# Mutating a nanobody against a MazG-like domain

The target was an NTP pyrophosphohydrolase MazG-like domain-containing protein from unclassified Elusimicrobiota, possibly one domain of it: MKGFEKESKKFSELLGIIRKLLGPGGCPWDREQSHKSLLKYLREESGEFARAVRKRDYGNMKEELGDILLQVALHSELARKGKKFDIGGVLSVLNRKLIRRHPHVFGKSRAKNAGDVVKQWNKIKKREKKRRKTRGVDA

The starting nanobody was: EVQLVESGGGLVQAGGSLRLFCAASGFPVSEYDFAWLRQAPGKRREWVALISEKGRTAYADSVKDRFTISRDNAKNTVSLQMNSLKPEDTAIYFCARLLMLEPRLWGQGTQVTVSS

The two are predicted to dock like this:
């Protein structure tokens, strides 16, 4: 995908900062965090973003989106340290899901109206459920 | 509604002691990291003391061995005991709830004035 070099660099910088903060010689306070201890902040940041949207406060919307993204990065790095998954895995799962659910954009299917989109969406959900069962993967 | 409210500030003579309190509403202090920061007239806000969720503490060099941060889970407060006060400790003192050393929720501040 072309055209996102600057954004990708900034995202890489964030991941590097988080890894350093949580890694050997990093911040003792940040290293104390766990998936459980961070849950309250994820809830709070979501609420703060909602408040900013209702007030049409674009400055705070930007800040709170950054705070939400921080939580995604923190949880992903904690999982990477625990050898469970990493941010690459999180993004891969998300990207595959979005592409599968939008064949009218990424596939040869061309929906002309809302009814066609709903039919395609229901068909895709049925296939995804069947594949998870066939592979023995739980939701 | 979540909030922090500082109290306990006032006028005190050099060499004296003062205890600041930070009362939390809407969440338990036992689950968060906290800091006291201060801002003297015309100066940038600076860190004074930190306490982690697990009780780890740290202090600015200028207040080390004179100030003590602590937490009272039963009263849902964080406090700052300030001993051997100096005129340079004069500032507005703020309590903040932290994530990764970044303030996420602030109190309104309480004025501490140390006279010579």
């Amino acid at each position: 995908m072309k055209g996102f070099e600057k954004e990708s660099k900034k995202f890489s910088e964030l991941l590097g900062i988080i890894r350093k903060l949580l890694g050997p010689g990093g911040c003792p306070w940040d290293r104390e965090q766990s998936h459980k201890s961070l849950l309250k902040y994820l809830r709070e940041e979501s609420g703060e973003f909602a408040r900013a949207v209702r007030k049409r406060d674009y400055g705070n919307m930007k800040e709170e989106l950054g705070d939400i993204l921080l939580q995604v990065a923190l949880h992903s790095e904690l999982a990477r340290k625990g050898k469970k998954f990493d941010i690459g895995g999180v993004l891969s799962v998300l990207n595959r899901k979005l592409i599968r659910r939008h064949p009218h954009v990424f596939g040869k299917s061309r929906a002309k109206n809302a009814g066609d989109v709903v039919k395609q969406w229901n068909k895709i959900k049925k296939r995804e459920k069947k594949r998870r069962k066939t592979r023995g993967v739980d939701a | 509604e979540v909030q922090l409210v500082e109290s306990g500030g006032g006028l005190v003579q050099a060499g004296g002691s003062l205890r600041l309190f930070c009362a939390a509403s809407g969440f338990p202090v036992s689950e968060y990291d906290f800091a006291w920061l201060r801002q003297a007239p015309g100066k940038r806000r600076e860190w004074v003391a930190l306490i982690s969720e697990k009780g780890r503490t740290a202090y600015a060099d200028s207040v080390k061995d004179r100030f003590t941060i602590s937490r009272d889970n039963a009263k849902n407060t964080v406090s700052l005991q300030m001993n051997s006060l100096k005129p340079e400790d004069t500032a507005i003192y703020f309590c903040a709830r932290l994530l990764m050393l970044e303030p996420r929720l602030w109190g309104q501040g309480t004025q501490v004035t140390v006279s010579s």

The site was mostly helical. It included target P28, W29, D30 and E32, with loop residues C27 and Q33; a stretch carrying L38, K40, Y41, E44 and E45; and another carrying D67, L70, Q71 and L74. Nanobody numbering runs sequentially along the chain.

Every structure and every effect on binding described here was computed, with nothing measured in the lab. Each round was compared with the parent, meaning the best design up to that point.

## Round 1: T57I

T57 sat in CDR2, and its contacts were unknown because the starting nanobody could not be placed reliably. Changing it to isoleucine gave a predicted gain, and the variant became the parent. I57 only grazed target W29. A more hydrophobic neighbor might suit that indole, but so light a contact hardly explains the result.

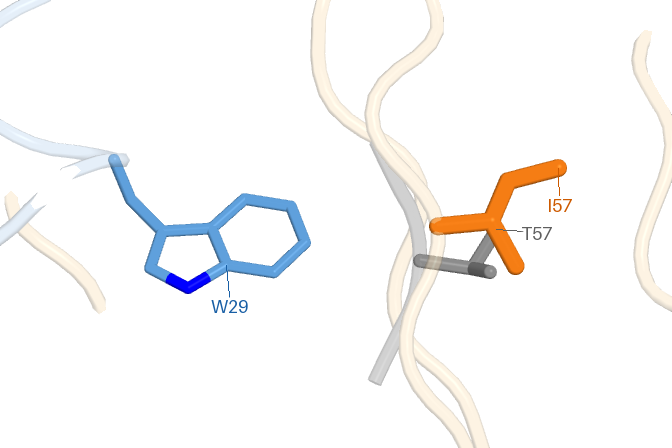
T57I beside target W29, with the old side chain in gray, the new one in orange and target residues in blue. Each close-up shows one of several predicted models, with close polar atoms joined by dashes; the text counts only contacts that most of the models share.

## Round 2: D33Q

In CDR1, the nanobody's D33 lay just within reach of target Q33. Glutamine produced a predicted gain and was carried forward. It hydrogen-bonded to the backbone of target W29, while nanobody K54 lost a bond to the backbone of target E32. A longer, neutral side chain able to donate hydrogen bonds probably suited this acidic neighborhood better than aspartate.

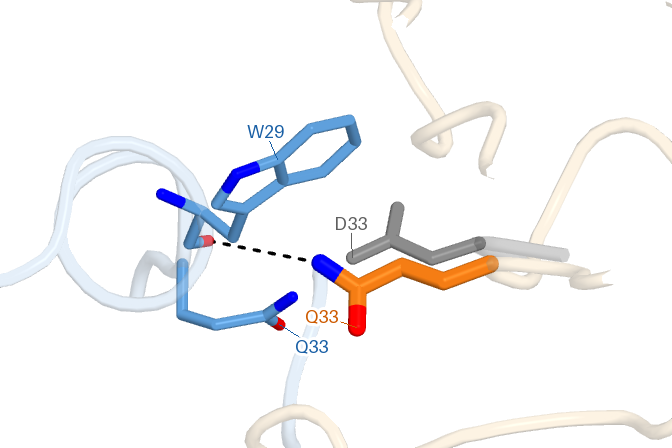
D33Q with target W29 and Q33.

## Round 3: K54G, L99H and L101M

CDR2's K54 rested against target E32, while in CDR3 L99 packed on target Y41 and L101 on target C27 and W29. Predicted binding was essentially unchanged by the three mutations, so the parent stayed. G54 made a backbone hydrogen bond to E32, H99 kept Y41 and added a hydrogen bond to target Q71, and M101 kept leucine's partners. Opposing effects may have canceled.

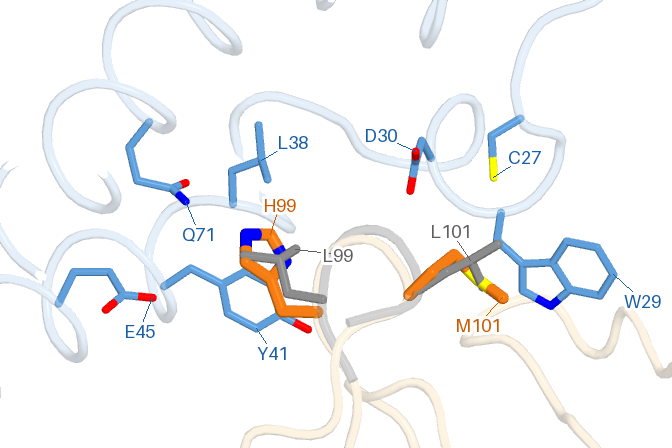
L99H and L101M among target C27, W29, Y41 and Q71.

## Round 4: L99F

L99, which leaned on target Y41, was changed to phenylalanine. The result was a predicted gain and a new parent. F99 packed against target Q33, L38, Y41 and L74, and neighboring M100 picked up target L70, although nanobody L98 lost a backbone hydrogen bond to Y41. The ring likely filled a largely hydrophobic space that leucine had only partly occupied.

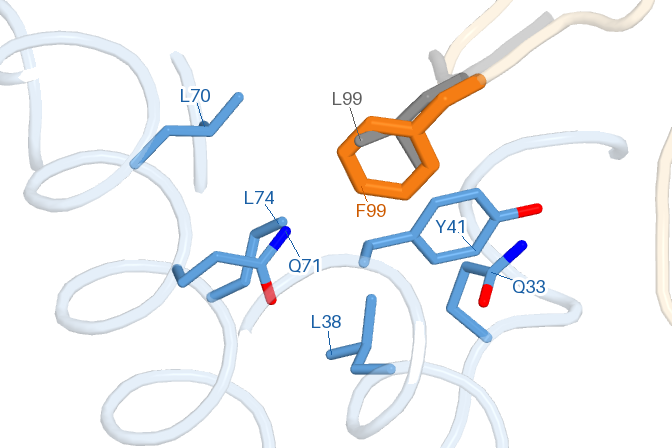
L99F with target Q33, L38, Y41 and L74.

## Round 5: S52Y

S52 in CDR2 lay against target W29 and hydrogen-bonded to target E32. Tyrosine brought a large predicted loss and was discarded. Y52 touched both residues and bonded to the W29 backbone, but nanobody K54 no longer packed on E32, nor R56 on target P28. The ring seems to have made its contacts at the expense of the rest of the loop.

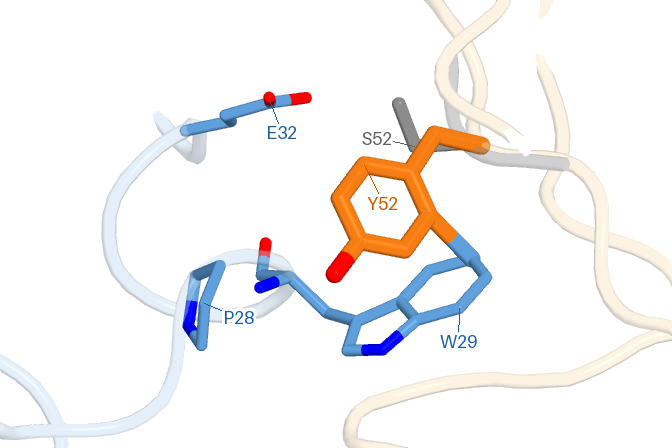
S52Y near target P28, W29 and E32.

## Round 6: M100Y

CDR3's M100 nestled against target D30, L70 and L74. With tyrosine in its place the predicted loss was large, and methionine stayed. The variant had no dependable pose to inspect. A rigid ring with a polar tip may have been unable to enter a space that flexible methionine could.

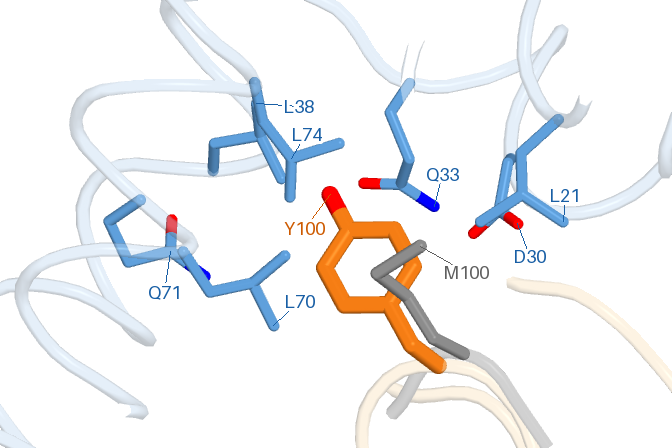
M100Y with target D30, L70, L74 and their neighbors.

## Round 7: R56K

R56 in CDR2 packed on target P28 and W29 and formed a salt bridge with target E32. Lysine made no real difference to the prediction, and arginine was retained. K56 preserved all those contacts and also packed on E32, suggesting that either long, positive side chain could do the job.

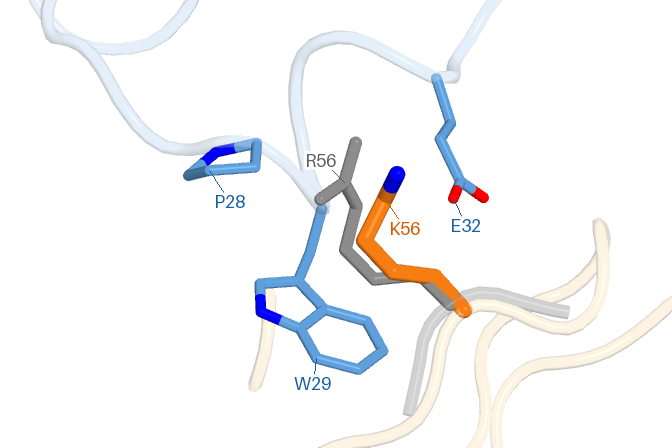
R56K against target P28, W29 and E32.

## Round 8: E53I

E53 in CDR2 hydrogen-bonded to target Q33 and Y41 and paired with target K40, but also sat near the like charge of target E32. Isoleucine led to a predicted loss and was dropped. Only a backbone hydrogen bond to E32 remained. A branched, hydrophobic group may have been awkward in these polar surroundings, so the missing bonds need not have been the cause.

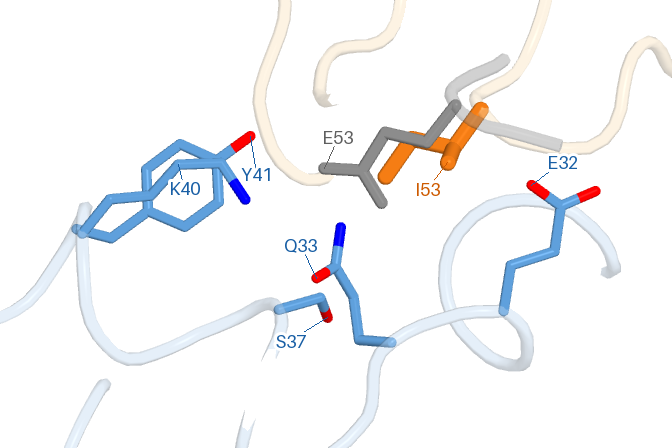
E53I with target E32, Q33, K40 and Y41.

## Round 9: Y32I, E53Y and L98I

CDR1's Y32 packed on target K40 and Y41 and hydrogen-bonded to target E44. E53 had its polar links to target Q33, K40 and Y41, and CDR3's L98 brushed Y41. The combination came out as a predicted loss, leaving the parent in place.

I32 kept only K40, Y53 lay against target E32 and S37, and I98 still just brushed Y41. Nanobody Q33 gained packing on target W29. The changes at 32 and 53 were plausible culprits, but their effects could not be separated.

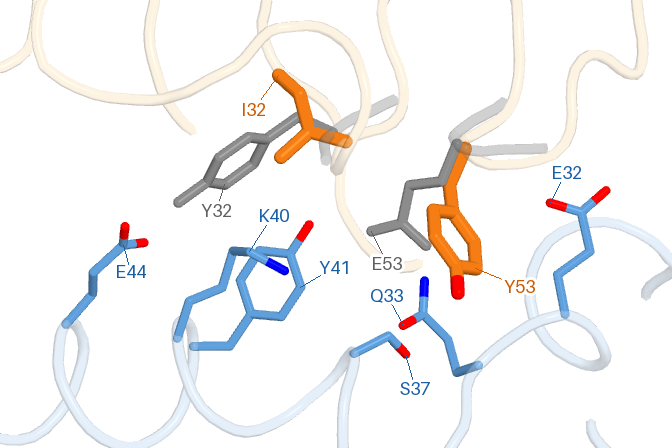
E53Y and Y32I with target E32, S37, K40, Y41 and E44.

## Round 10: K54G

K54 packed on target E32 and hydrogen-bonded to it through the backbone. A predicted loss followed when glycine was introduced alone, so lysine stayed. The backbone bond survived, but the packing disappeared. Lysine's contact, its charge or its restraint on the loop may have mattered. In round 3, the accompanying mutations or the different parent could have masked this cost.

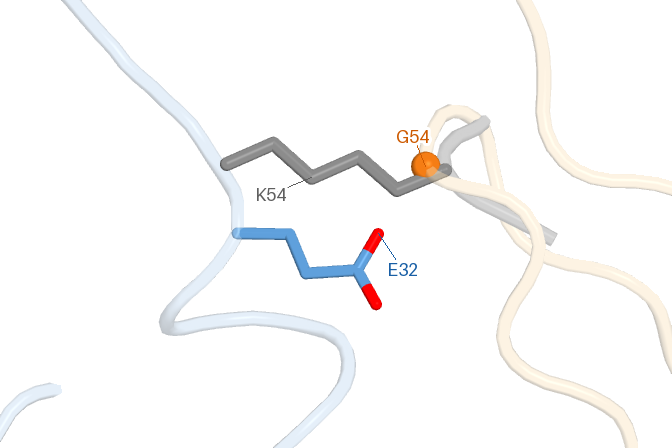
K54G next to target E32.

## Round 11: Y32F

This mutation removed the hydroxyl of nanobody Y32, which bonded to target E44 while the ring lay on target K40 and Y41. The prediction held about level, and the parent was kept. F32 retained the packing without the hydrogen bond, so the hydroxyl appeared dispensable.

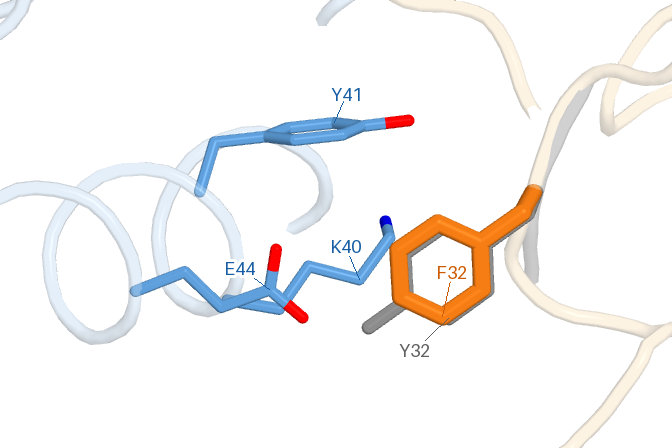
Y32F with target K40, Y41 and E44.

## Round 12: P28T, I57T and M100L

The nanobody's P28, in CDR1, had no consistent partner. I57 grazed target W29, and M100 packed on target D30, L70 and L74. Together the mutations caused a large predicted loss, and none was kept.

T28 made no lasting contact and T57 still grazed W29, but L100 reached only D30. Nanobody E53 also lost its salt bridge to target K40, and F99 its contact with target Q33. Leucine's shorter reach may have contributed, as may reversing round 1.

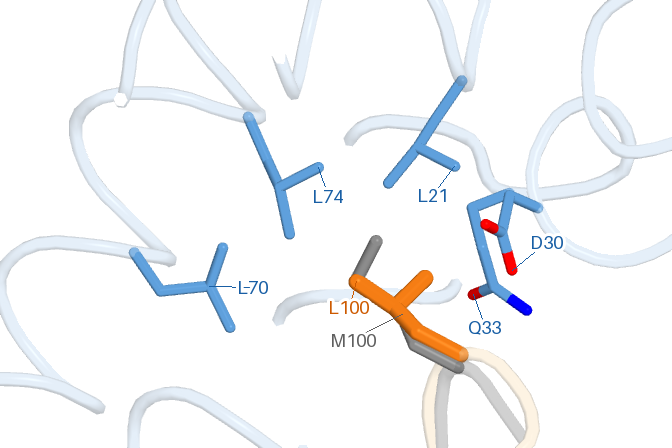
M100L with target D30, L70 and L74.

## Round 13: R104T

R104 in CDR3 formed salt bridges with target E45 and D67. Swapping it for threonine registered as a predicted loss, so arginine remained. T104 had no stable contact with the target, most likely because it lacked both the length and the charge to engage that acidic pair.

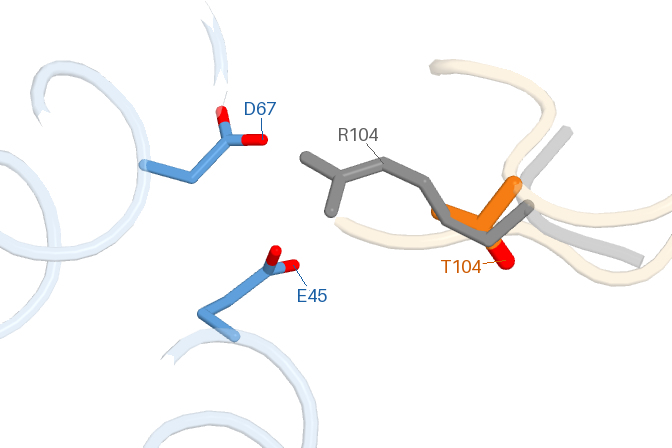
R104T opposite target E45 and D67.

## Round 14: S52G, L98I and E102M

S52 touched target W29 and hydrogen-bonded to target E32, L98 skimmed target Y41, and CDR3's E102 had no regular partner. This set delivered a predicted gain, and all three mutations entered the parent.

G52 only grazed W29, I98 still skimmed Y41, and M102 found no partner either. Nanobody R56 gained packing on E32. Glycine may have let CDR2 settle closer, or removing a negative charge may have helped near an acidic surface, but no single mutation could be credited.

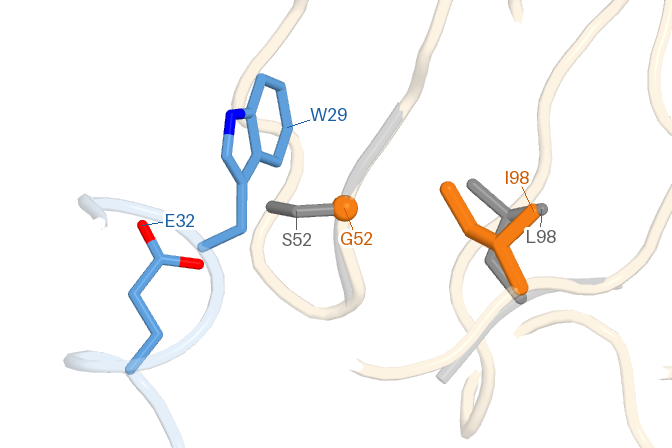
S52G and L98I, with target W29 and E32.

## Round 15: G52W, R56T and R104D

G52 made slight contact with target W29. R56 packed on target P28, W29 and E32 and formed a salt bridge with the last, while R104 paired with target E45 and D67. The variant suffered a large predicted loss and was set aside.

No trustworthy pose emerged. Bulk at 52, the lost charge at 56 and an aspartate where arginine had faced two acids could each have contributed.

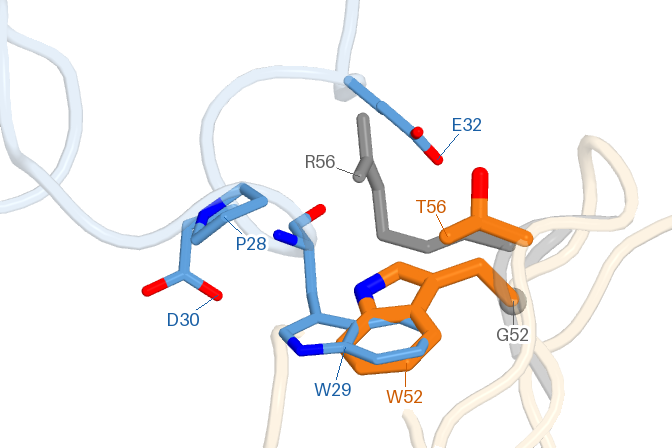
R56T and G52W laid onto the parent's pose, with target P28, W29, D30 and E32.

## Round 16: E53A

E53 still hydrogen-bonded to target Q33 and Y41 and made its salt bridge with target K40. Alanine was roughly neutral in the prediction, and the parent stood.

A53 made only a backbone hydrogen bond to target E32. Nanobody Q33 gained hydrogen bonds to E32 and the target W29 backbone, and K54 gained a backbone bond to E32, while R56 lost its packing and salt bridge there. Glutamate's bonds were apparently replaceable, which pointed to isoleucine's bulk or shape as the trouble in round 8, though the parents differed.

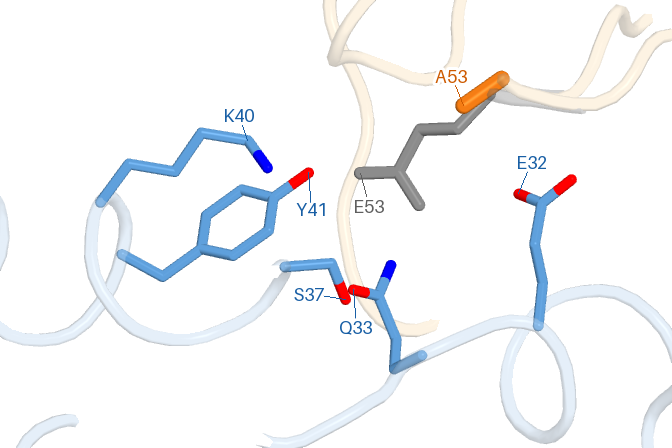
E53A with target E32, Q33, K40 and Y41.

## Round 17: G52N

G52, in glancing contact with target W29, was replaced by asparagine. That meant a predicted loss, and glycine was retained. N52 packed on W29 and hydrogen-bonded to target E32, and nanobody K54 gained a bond to the E32 backbone. These added contacts did not explain the loss; the loop may have needed glycine's small size or backbone freedom.

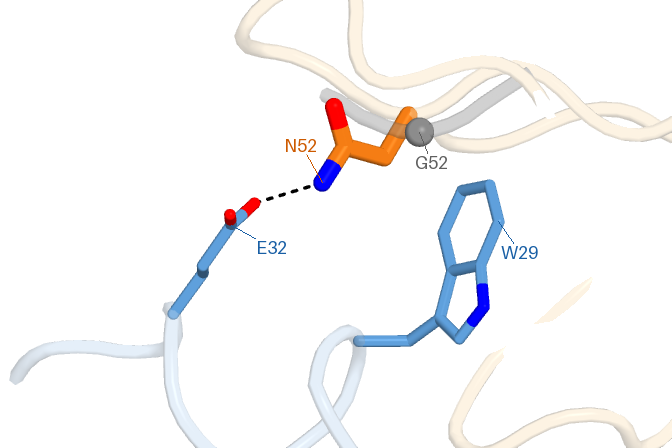
G52N with target W29 and E32.

## Round 18: G52F, I57A and R97Y

G52 and I57 each lightly touched target W29, and CDR3's R97 formed a salt bridge with target E44. A large predicted loss ruled out the combination. The variant could not be positioned with any certainty. Crowding at 52 would fit the earlier rounds, but trimming I57 or removing R97's charge could also have been responsible.

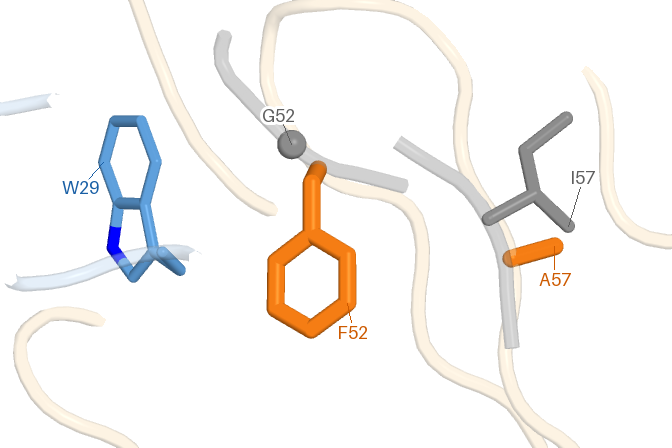
G52F and I57A near target W29.

## The resulting design

The best design overall came from round 14 and carried D33Q, S52G, T57I, L98I, L99F and E102M. It showed a large predicted gain over the start, although its modelled interface was only moderately certain.

Its sequence was: EVQLVESGGGLVQAGGSLRLFCAASGFPVSEYQFAWLRQAPGKRREWVALIGEKGRIAYADSVKDRFTISRDNAKNTVSLQMNSLKPEDTAIYFCARIFMLMPRLWGQGTQVTVSS

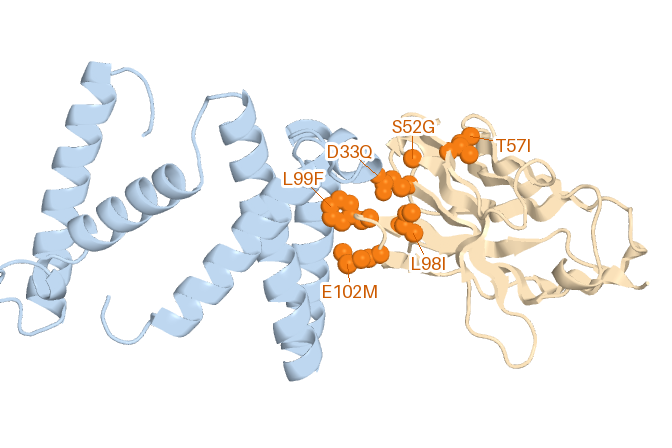
The final complex, with the target in pale blue, the nanobody in pale orange and side chains that differ from the start as orange spheres.

## What the predictions favored at this site

The predictions favored a hydrophobic CDR3 center: phenylalanine at 99 against target L38, Y41 and L74, and methionine at 100 reaching target L70 and L74. Nanobody L101, L50 and A58 packed around target W29, and isoleucine was preferred to threonine nearby at 57.

Long, positive side chains suited the target's acids. R104 served E45 and D67, arginine or lysine at 56 served E32, and lysine beat glycine at 54. R97 paired with target E44, though it was never tested alone.

In CDR1, glutamine was preferred to aspartate at 33, and either tyrosine or phenylalanine at 32 covered target K40 and Y41. Position 52 appeared to need a very small residue, while 53 accepted glutamate or alanine.

The predictions argued against bulk at 52, isoleucine at 53, tyrosine at 100 and removing the arginine at 104. Extra contacts from a mutated residue were no guarantee of a predicted gain.